# Designing a minibinder against a Gemmatimonadota peptide deformylase

The target was peptide deformylase from Gemmatimonadota, possibly a single domain of the enzyme, which removes the formyl group from newly made proteins. The site combined strands, loops and a helical surface, with both charged and nonpolar side chains.

Target sequence: MCGTRSRLPRRNTRWAGRSPRPRSVPRSGSCSITDVGPNDFLVWDDCFSFPELLVRVTRAHAVTVSYTDLKGKQRTMEAEGPMAELLQHEIDHLDGILALDRPSGVDPFAFRVEWEKLHPPEERYGPPKPREV

Starting binder, 81 residues: PSLEEQLNEVKAEARAVERKVAENPASDEIEDDLEDLNKKFLKVMRELAKDPEYHPLYIEAQKVLQNVMEKGYDKIEAALQ

Computed backbone of the complex, before any changes:
């Protein structure tokens, strides 16, 4: 099951070693983005393969996702900001895409411990800006 | 009603949904309730976003929504395993 943070590996938890299996183990459906808002934001995102790293990534600030819940019902969820980033991060994993496959800008890598010494958690998320064509 | 009052109303609905989840997390209605709650929060948040003076309330609403959705789904998942 996609669509919530609790159904995917938590960003802050883990040196997991491998991605979890998609939540839809019985024929429950995929999770996909069906709509994308007009703004992007820059995010320092977690990297599952290297939990000591943060990667600067451009994400859509708002998304709508479609997913099949644990009871087989088709649902949609709108999300903005940190929830939108989390959903995009997790949907990428279903497609085999990692945060370090999407570096953005100059110096897009940081060590988590060093970054956290210099920045409050809110600075993980840049301001939303219109997406460039 | 003011946007602060509207935010307080959806926060009260969030607490009601949290109690319902705690009492019967396997209920067929819970995911419908969480979906409805998300839509109501986003409606208020979009109004708050129109005026920078409301930015602190927008951030508060975002944090409350994220917390209630994550906790609600965690409890549903635990009950169905």
């Amino acid at each position: 099951m996609c669509g919530t943070r609790s159904r995917l590996p938590r960003r802050n938890t883990r040196w997991a070693g491998r991605s979890p299996r998609p939540r839809s183990v019985p024929r429950s459906g995929s999770c996909s983005i069906t709509d994308v808002g007009p703004n992007d934001f820059l995010v320092w995102d977690d990297c599952f393969s290297f939990p000591e790293l943060l990667v600067r990534v451009t994400r859509a600030h708002a998304v709508t996702v479609s997913y099949t819940d644990l009871k087989g019902k088709q649902r949609t969820m709108e999300a903005e900001g940190p929830m939108a980033e989390l959903l995009q991060h997790e949907i990428d994993h279903l497609d085999g895409i990692l945060a370090l496959d999407r570096p953005s800008g100059v110096d897009p890598f940081a060590f988590r411990v060093e970054w956290e010494k210099l920045h409050p958690p809110e600075e993980r998320y840049g301001p939303p800006k219109p997406r460039e064509v | 009603p003011s946007l602060e009052e509207q935010l307080n109303e959806v926060k009260a609905e969030a607490r009601a949904v949290e109690r319902k989840v705690a009492e019967n997390p396997a209920s067929d209605e819970i995911e419908d309730d969480l979906e409805d709650l998300n839509k109501k929060f986003l409606k208020v948040m979009r109004e708050l976003a129109k005026d920078p003076e409301y930015h602190p309330l927008y951030i508060e609403a975002q944090k409350v929504l994220q917390n209630v959705m994550e906790k609600g789904y965690d409890k549903i998942e635990a009950a169905l395993q």

The binder's second helix lay along a charged stretch from target Asp69 to Glu80, while its third touched target Pro82 and Met83. All structures and outcomes were computed, and none was checked by experiment. Each design was compared with the parent sequence, the best found up to that point. Residues belong to the binder unless assigned to the target.

## 1. D32I

Asp32, in the second helix, formed salt bridges with target Lys73 and Arg75. With D32I, predicted binding was weaker. The binder shifted and isoleucine only grazed target Arg75, so the lost charge pairing was the likely cost.

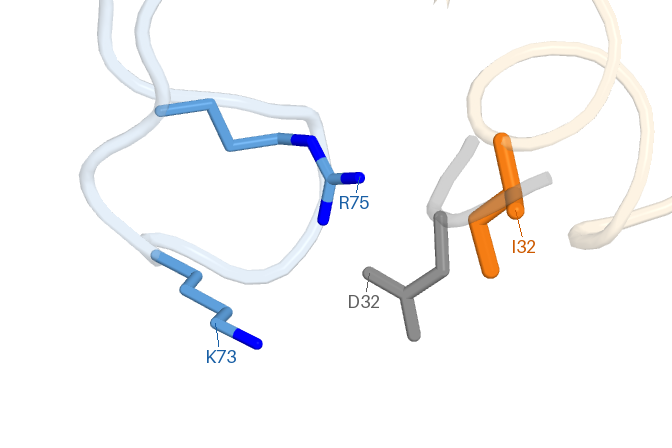
D32I near target Lys73 and Arg75, with the old side chain gray, the new one orange and target residues blue. Dashes in these pictures mark polar contacts in a single prediction; only those that persist from model to model count as bonds in the text.

## 2. R46M/D74N

Arg46, in the second helix, paired with target Glu78 and Glu80; Asp74, in the third, had no lasting contact. The calculation strongly disfavored R46M/D74N and gave no reliable binding mode. Removing the arginine's charge was a plausible cause, although neither change was tested alone.

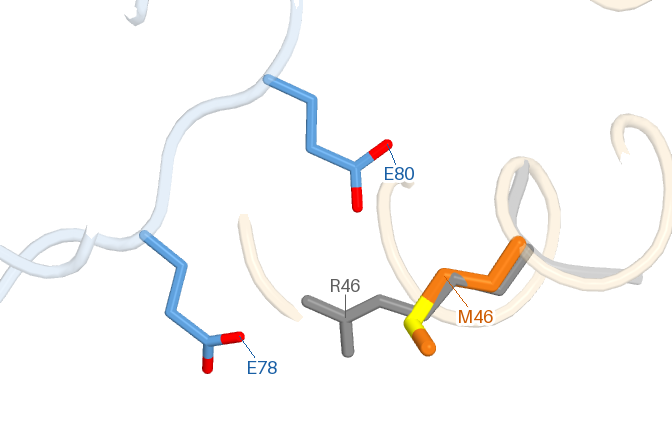
R46M, overlaid on the earlier pose, with target Glu78 and Glu80.

## 3. D32Y

D32Y placed an aromatic ring where aspartate had paired with target Lys73 and Arg75. It was predicted to weaken binding. Tyrosine rested against target Arg75 in a shifted pose, but packing apparently could not replace the negative charge.

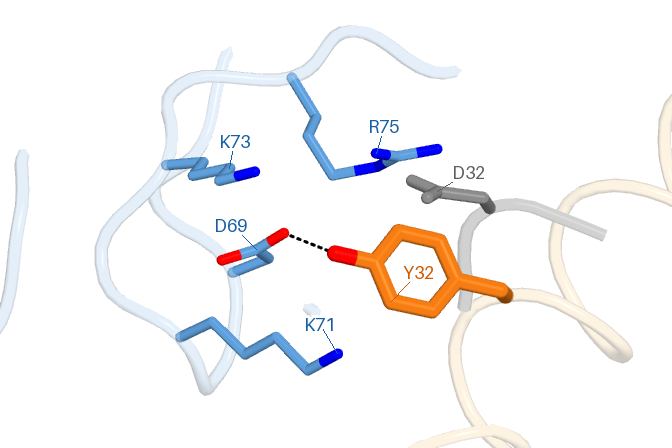
D32Y with target Asp69, Lys71, Lys73 and Arg75.

## 4. E31K

Glu31, in the second helix, made a salt bridge and a backbone hydrogen bond with target Arg75, but also lay against the like-charged target Asp69. E31K made predicted binding much weaker, and the binder could not be placed reliably. Repulsion from target Arg75 probably outweighed any attraction to the aspartate.

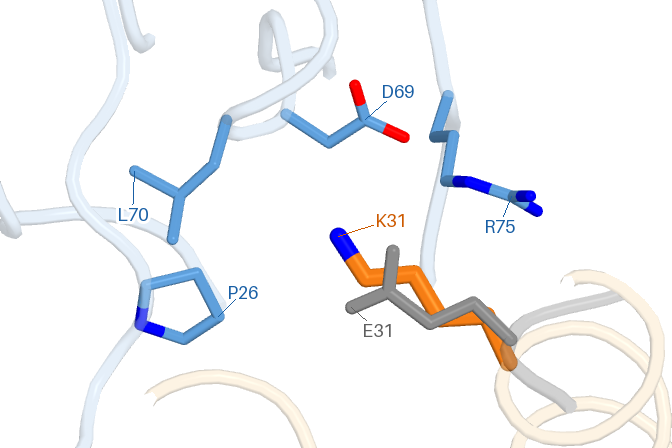
E31K with target Pro26, Asp69, Leu70 and Arg75.

## 5. E31Q/Y58K/E70Q/L80W

Glu31 sat against target Asp69 and Arg75, and the loop residue Leu80 against target Leu70 and Lys71. In the third helix, Tyr58 brushed target His61 and Glu80, and Glu70 brushed target Leu86. The predicted effect of changing all four was strongly negative. No dependable pose remained to show which change was responsible.

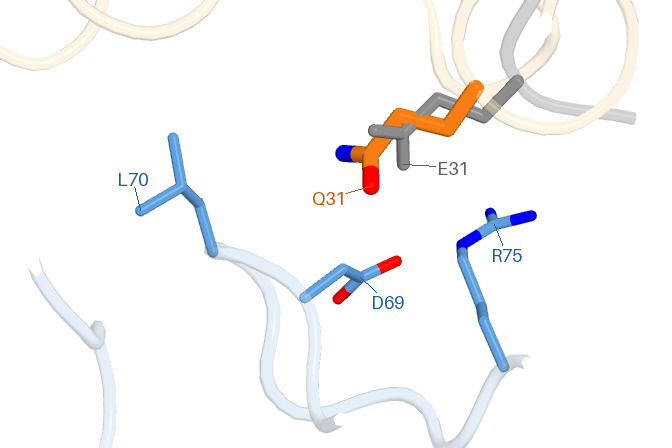
E31Q with target Asp69, Leu70 and Arg75.

## 6. E31Y

E31Y put a neutral ring in place of the glutamate beside target Asp69 and Arg75. This design was predicted to bind more tightly and became the parent sequence. In an adjusted pose, tyrosine packed against both residues and hydrogen-bonded to the backbone of target Leu70. These contacts and relief of the like-charge repulsion may have offset the salt bridges lost here and between Asp32 and target Lys73.

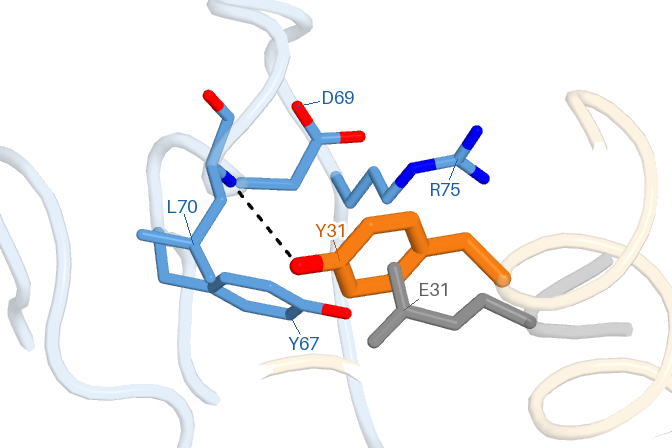
E31Y with target Tyr67, Asp69, Leu70 and Arg75.

## 7. E35Q

Glu35, in the second helix, lay against target Arg75 and formed a salt bridge with it. The predicted effect of E35Q was negative. Glutamine hydrogen-bonded to that arginine and the backbone of target Thr76, which seemingly fell short of the charge pair in this setting.

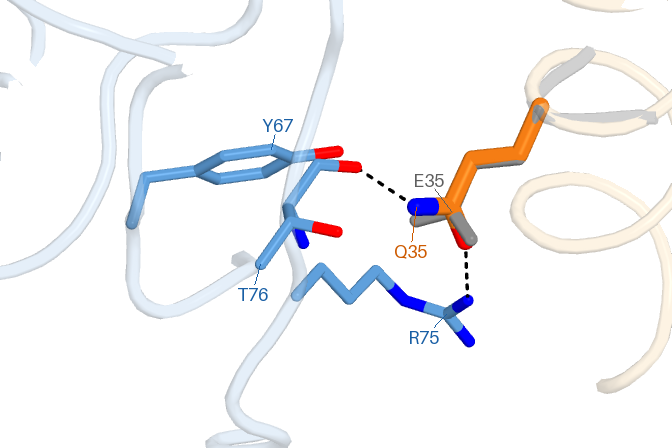
E35Q with target Tyr67, Arg75 and Thr76.

## 8. Q66V/E77I

Gln66, in the third helix, touched target Met83, and the loop residue Glu77 touched target Leu70. Q66V/E77I was disfavored by the calculation. The binder moved, with valine meeting target Pro82 and Met83 and isoleucine scarcely reaching target Leu70. The contacts offered no clear explanation.

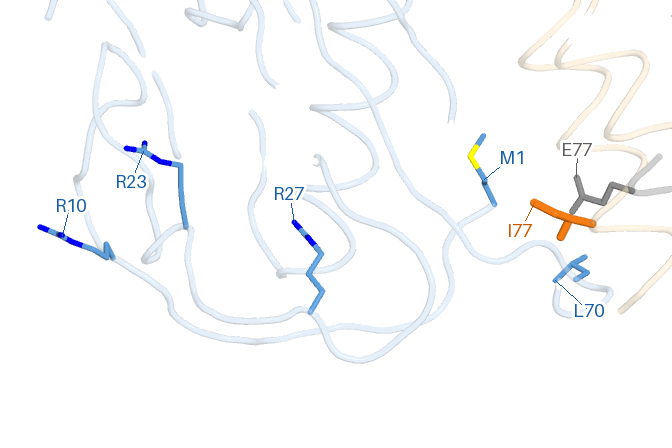
E77I with target Met1, Arg10, Arg23, Arg27 and Leu70.

## 9. Q66K/Y73F

Gln66 rested on target Met83, while Tyr73, further along the third helix, contacted target Ser24, Pro26 and Met77. Predicted binding was stronger with Q66K/Y73F, and both changes were carried forward. Lysine lay across target Pro82, Met83 and Leu86 and hydrogen-bonded to target Tyr125. Phenylalanine packed against target Met1 and Met77, and Asn38 and Met69 also reached the latter. Broader nonpolar contact probably helped, though the two contributions were not separated.

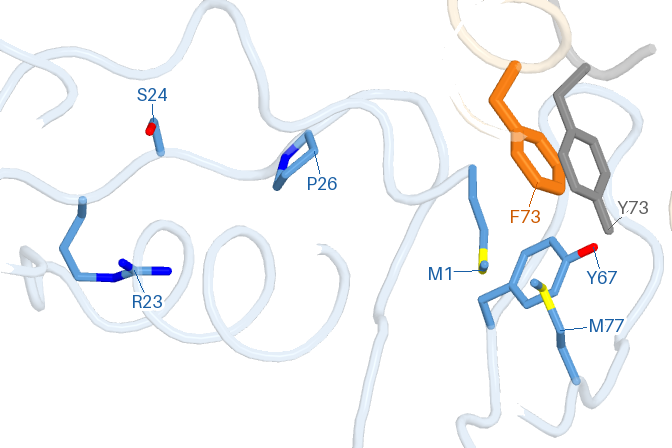
Y73F with target Met1, Arg23, Ser24, Pro26, Tyr67 and Met77.

## 10. E35Q

In this parent sequence, Glu35 hydrogen-bonded to target Tyr67 as well as pairing with target Arg75. E35Q left predicted binding essentially unchanged and was not retained. Glutamine again bonded to target Arg75 and the Thr76 backbone. The contrast with design 7 suggested that the value of this charge depended on the surrounding sequence.

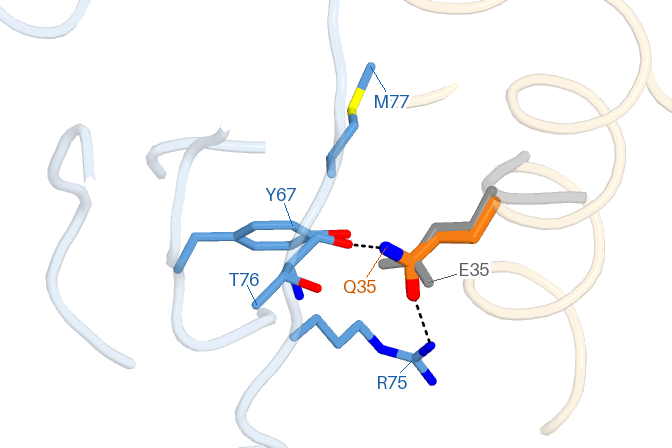
E35Q with target Tyr67, Arg75, Thr76 and Met77.

## 11. Q62E

Gln62, in the third helix, packed against target Pro82. Q62E was predicted to weaken binding greatly. Glutamate kept that contact, while Lys66 lost its own with the proline. This small difference hardly explained the outcome; placing a charge against a nonpolar surface near target Glu80 may have been costly.

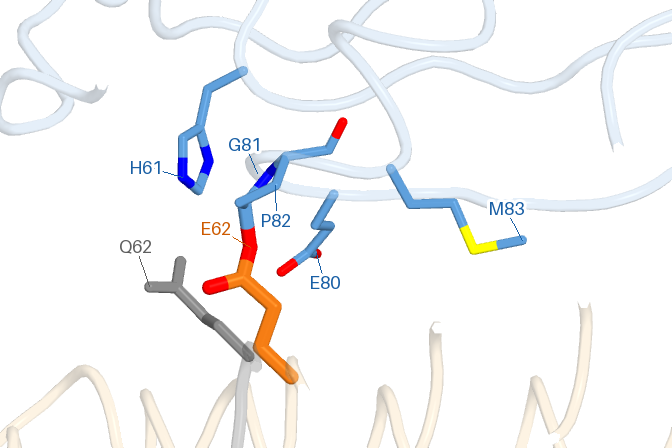
Q62E with target His61, Glu80, Gly81, Pro82 and Met83.

## 12. Y31D/R46Q/D74K/L80M

Tyr31 contacted target Asp69, Leu70 and Arg75, and Leu80 touched target Leu70 and Lys71. Arg46 paired with target Glu78 and Glu80, and Asp74 with target Arg5. The combined design was predicted to bind far more weakly. Gln46 and Lys74 made no persistent contacts, Asp31 put a like charge beside target Asp69, and Met80 kept only target Leu70. Several electrostatic penalties probably added up.

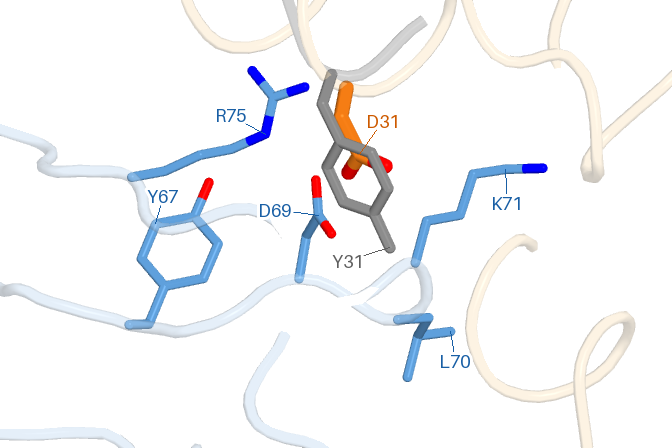
Y31D with target Tyr67, Asp69, Leu70, Lys71 and Arg75.

## 13. Y31A/D32R/N38M/K66D

Tyr31 and Asp32 both engaged target Arg75. Asn38, in the second helix, touched target Met77 and hydrogen-bonded to the target's Glu78 backbone, while Lys66 spanned target Pro82, Met83, Leu86 and Tyr125. These changes were strongly disfavored by the calculation, which found no trustworthy pose. The two charge reversals were plausible contributors, but neither was isolated.

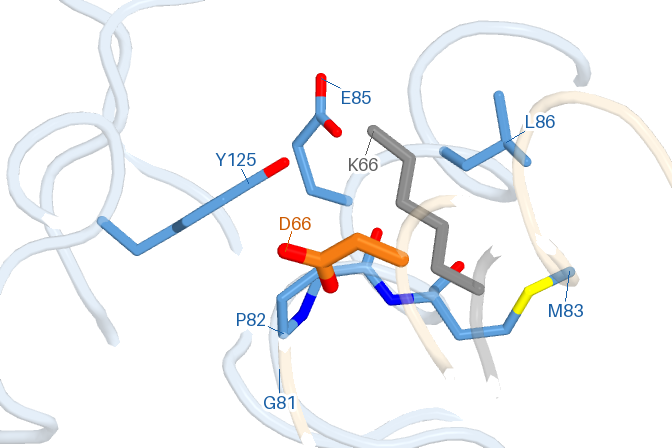
K66D, overlaid on the earlier pose, with target Gly81, Pro82, Met83, Glu85, Leu86 and Tyr125.

## 14. Y31E/E35Q/K63M/E77A

Tyr31 contacted target Asp69, Leu70 and Arg75, and Glu35 bonded to target Tyr67 and Arg75. Glu77 touched target Leu70, whereas Lys63, in the third helix, had no stable partner. Together the changes were predicted to strengthen binding, and all four entered the parent sequence.

In a shifted pose, Met63 packed against target Pro82, Pro121, Glu122 and Tyr125. Glu31 regained its salt bridge with target Arg75, and both it and Gln35 hydrogen-bonded to target Tyr67, which Ala77 also touched. Gln35 additionally engaged target Met77 and the Thr76 backbone. The wider packing was a likely benefit, but no single change could be credited.

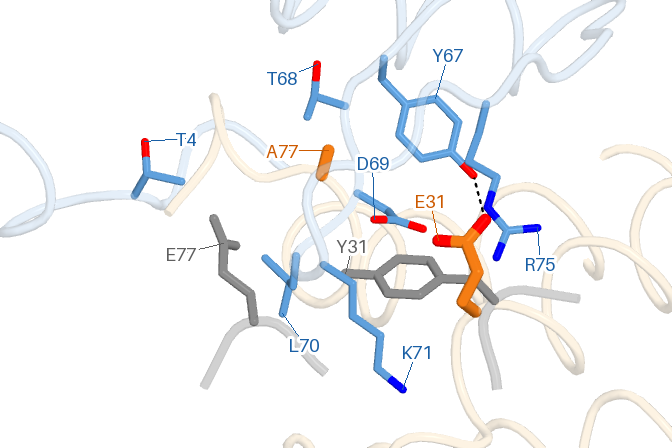
Y31E/E77A with target Thr4, Tyr67, Thr68, Asp69, Leu70, Lys71 and Arg75.

## 15. K66V

Lys66 now lay on target Pro82 and Met83. With K66V, predicted binding was much weaker. Valine touched the same pair, but the binder shifted, separating Glu31 from target Tyr67 and Asn38 from target Met83. A short, branched side chain may have supported the pose less well than a long, flexible one.

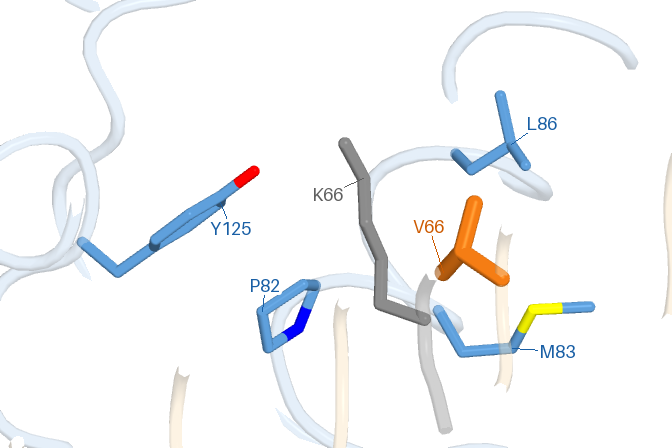
K66V with target Pro82, Met83, Leu86 and Tyr125.

## 16. E31K

The restored Glu31 bonded to target Tyr67 and Arg75, still close to target Asp69. E31K had a large negative predicted effect. As in design 4, no credible pose emerged, consistent with repulsion between lysine and target Arg75.

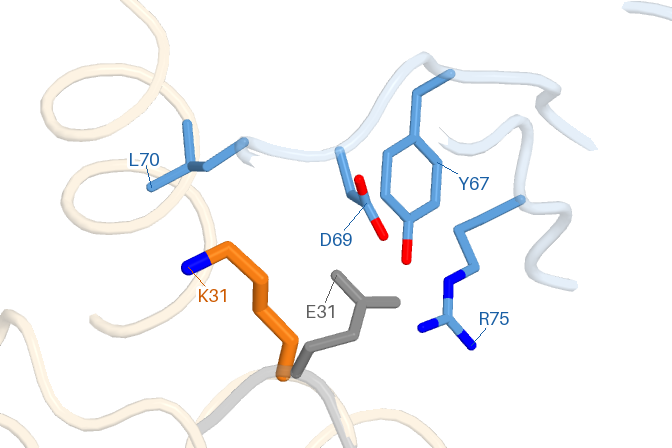
E31K, overlaid on the earlier pose, with target Tyr67, Asp69, Leu70 and Arg75.

## 17. K75W

Lys75, in the third helix, made only glancing contact with target Leu70. The calculation strongly disfavored K75W. Tryptophan reached target Cys31 and Leu87, but Gln35, Asn38 and Met63 lost contact with target Met77, Met83 and Pro121, respectively. Accommodating the bulky ring probably displaced the binder.

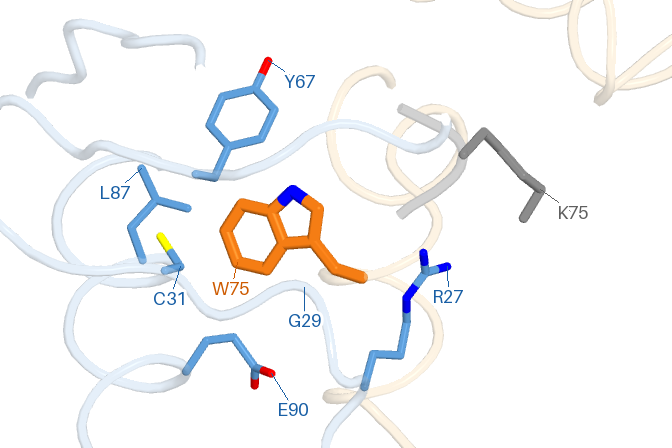
K75W, with the old binder overlaid on the new pose, and target Arg27, Gly29, Cys31, Tyr67, Leu87 and Glu90.

## What the predictions favored

Design 14 was the best overall, differing from the start by E35Q/K63M/Q66K/Y73F/E77A. Its interface was modelled with confidence, and its predicted binding was far stronger than that of the starting binder.

Final sequence: PSLEEQLNEVKAEARAVERKVAENPASDEIEDDLQDLNKKFLKVMRELAKDPEYHPLYIEAQMVLKNVMEKGFDKIAAALQ

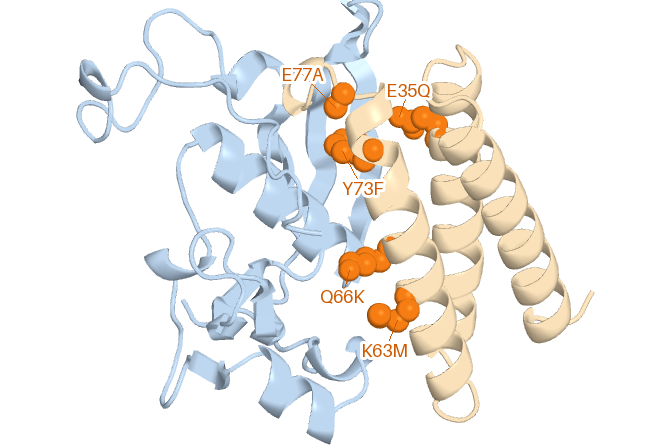
The final complex, with the target pale blue, the binder pale orange and side chains differing from the start as orange spheres.

Along the second helix, the predictions favored complementary charges: aspartate at 32 facing target Arg75 and, on less direct evidence, arginine at 46 facing target Glu78 and Glu80. Position 31 accepted glutamate or tyrosine, depending on context. At 35, glutamate or glutamine supplied polar contacts, with glutamine retained only alongside other changes.

Along the third helix, they favored broad packing around target Tyr67, Met77, Pro82 and Met83. This involved neutral glutamine at 62, long side chains at 63 and 66 (methionine and lysine), phenylalanine at 73 and a small alanine in the following loop at 77. Support for the choices at 63, 73 and 77 came only from combined changes.

The predictions argued against lysine at 31, isoleucine or tyrosine at 32, glutamate at 62, valine at 66 and tryptophan at 75. New contacts were of little predicted value when they came at the expense of the established pose.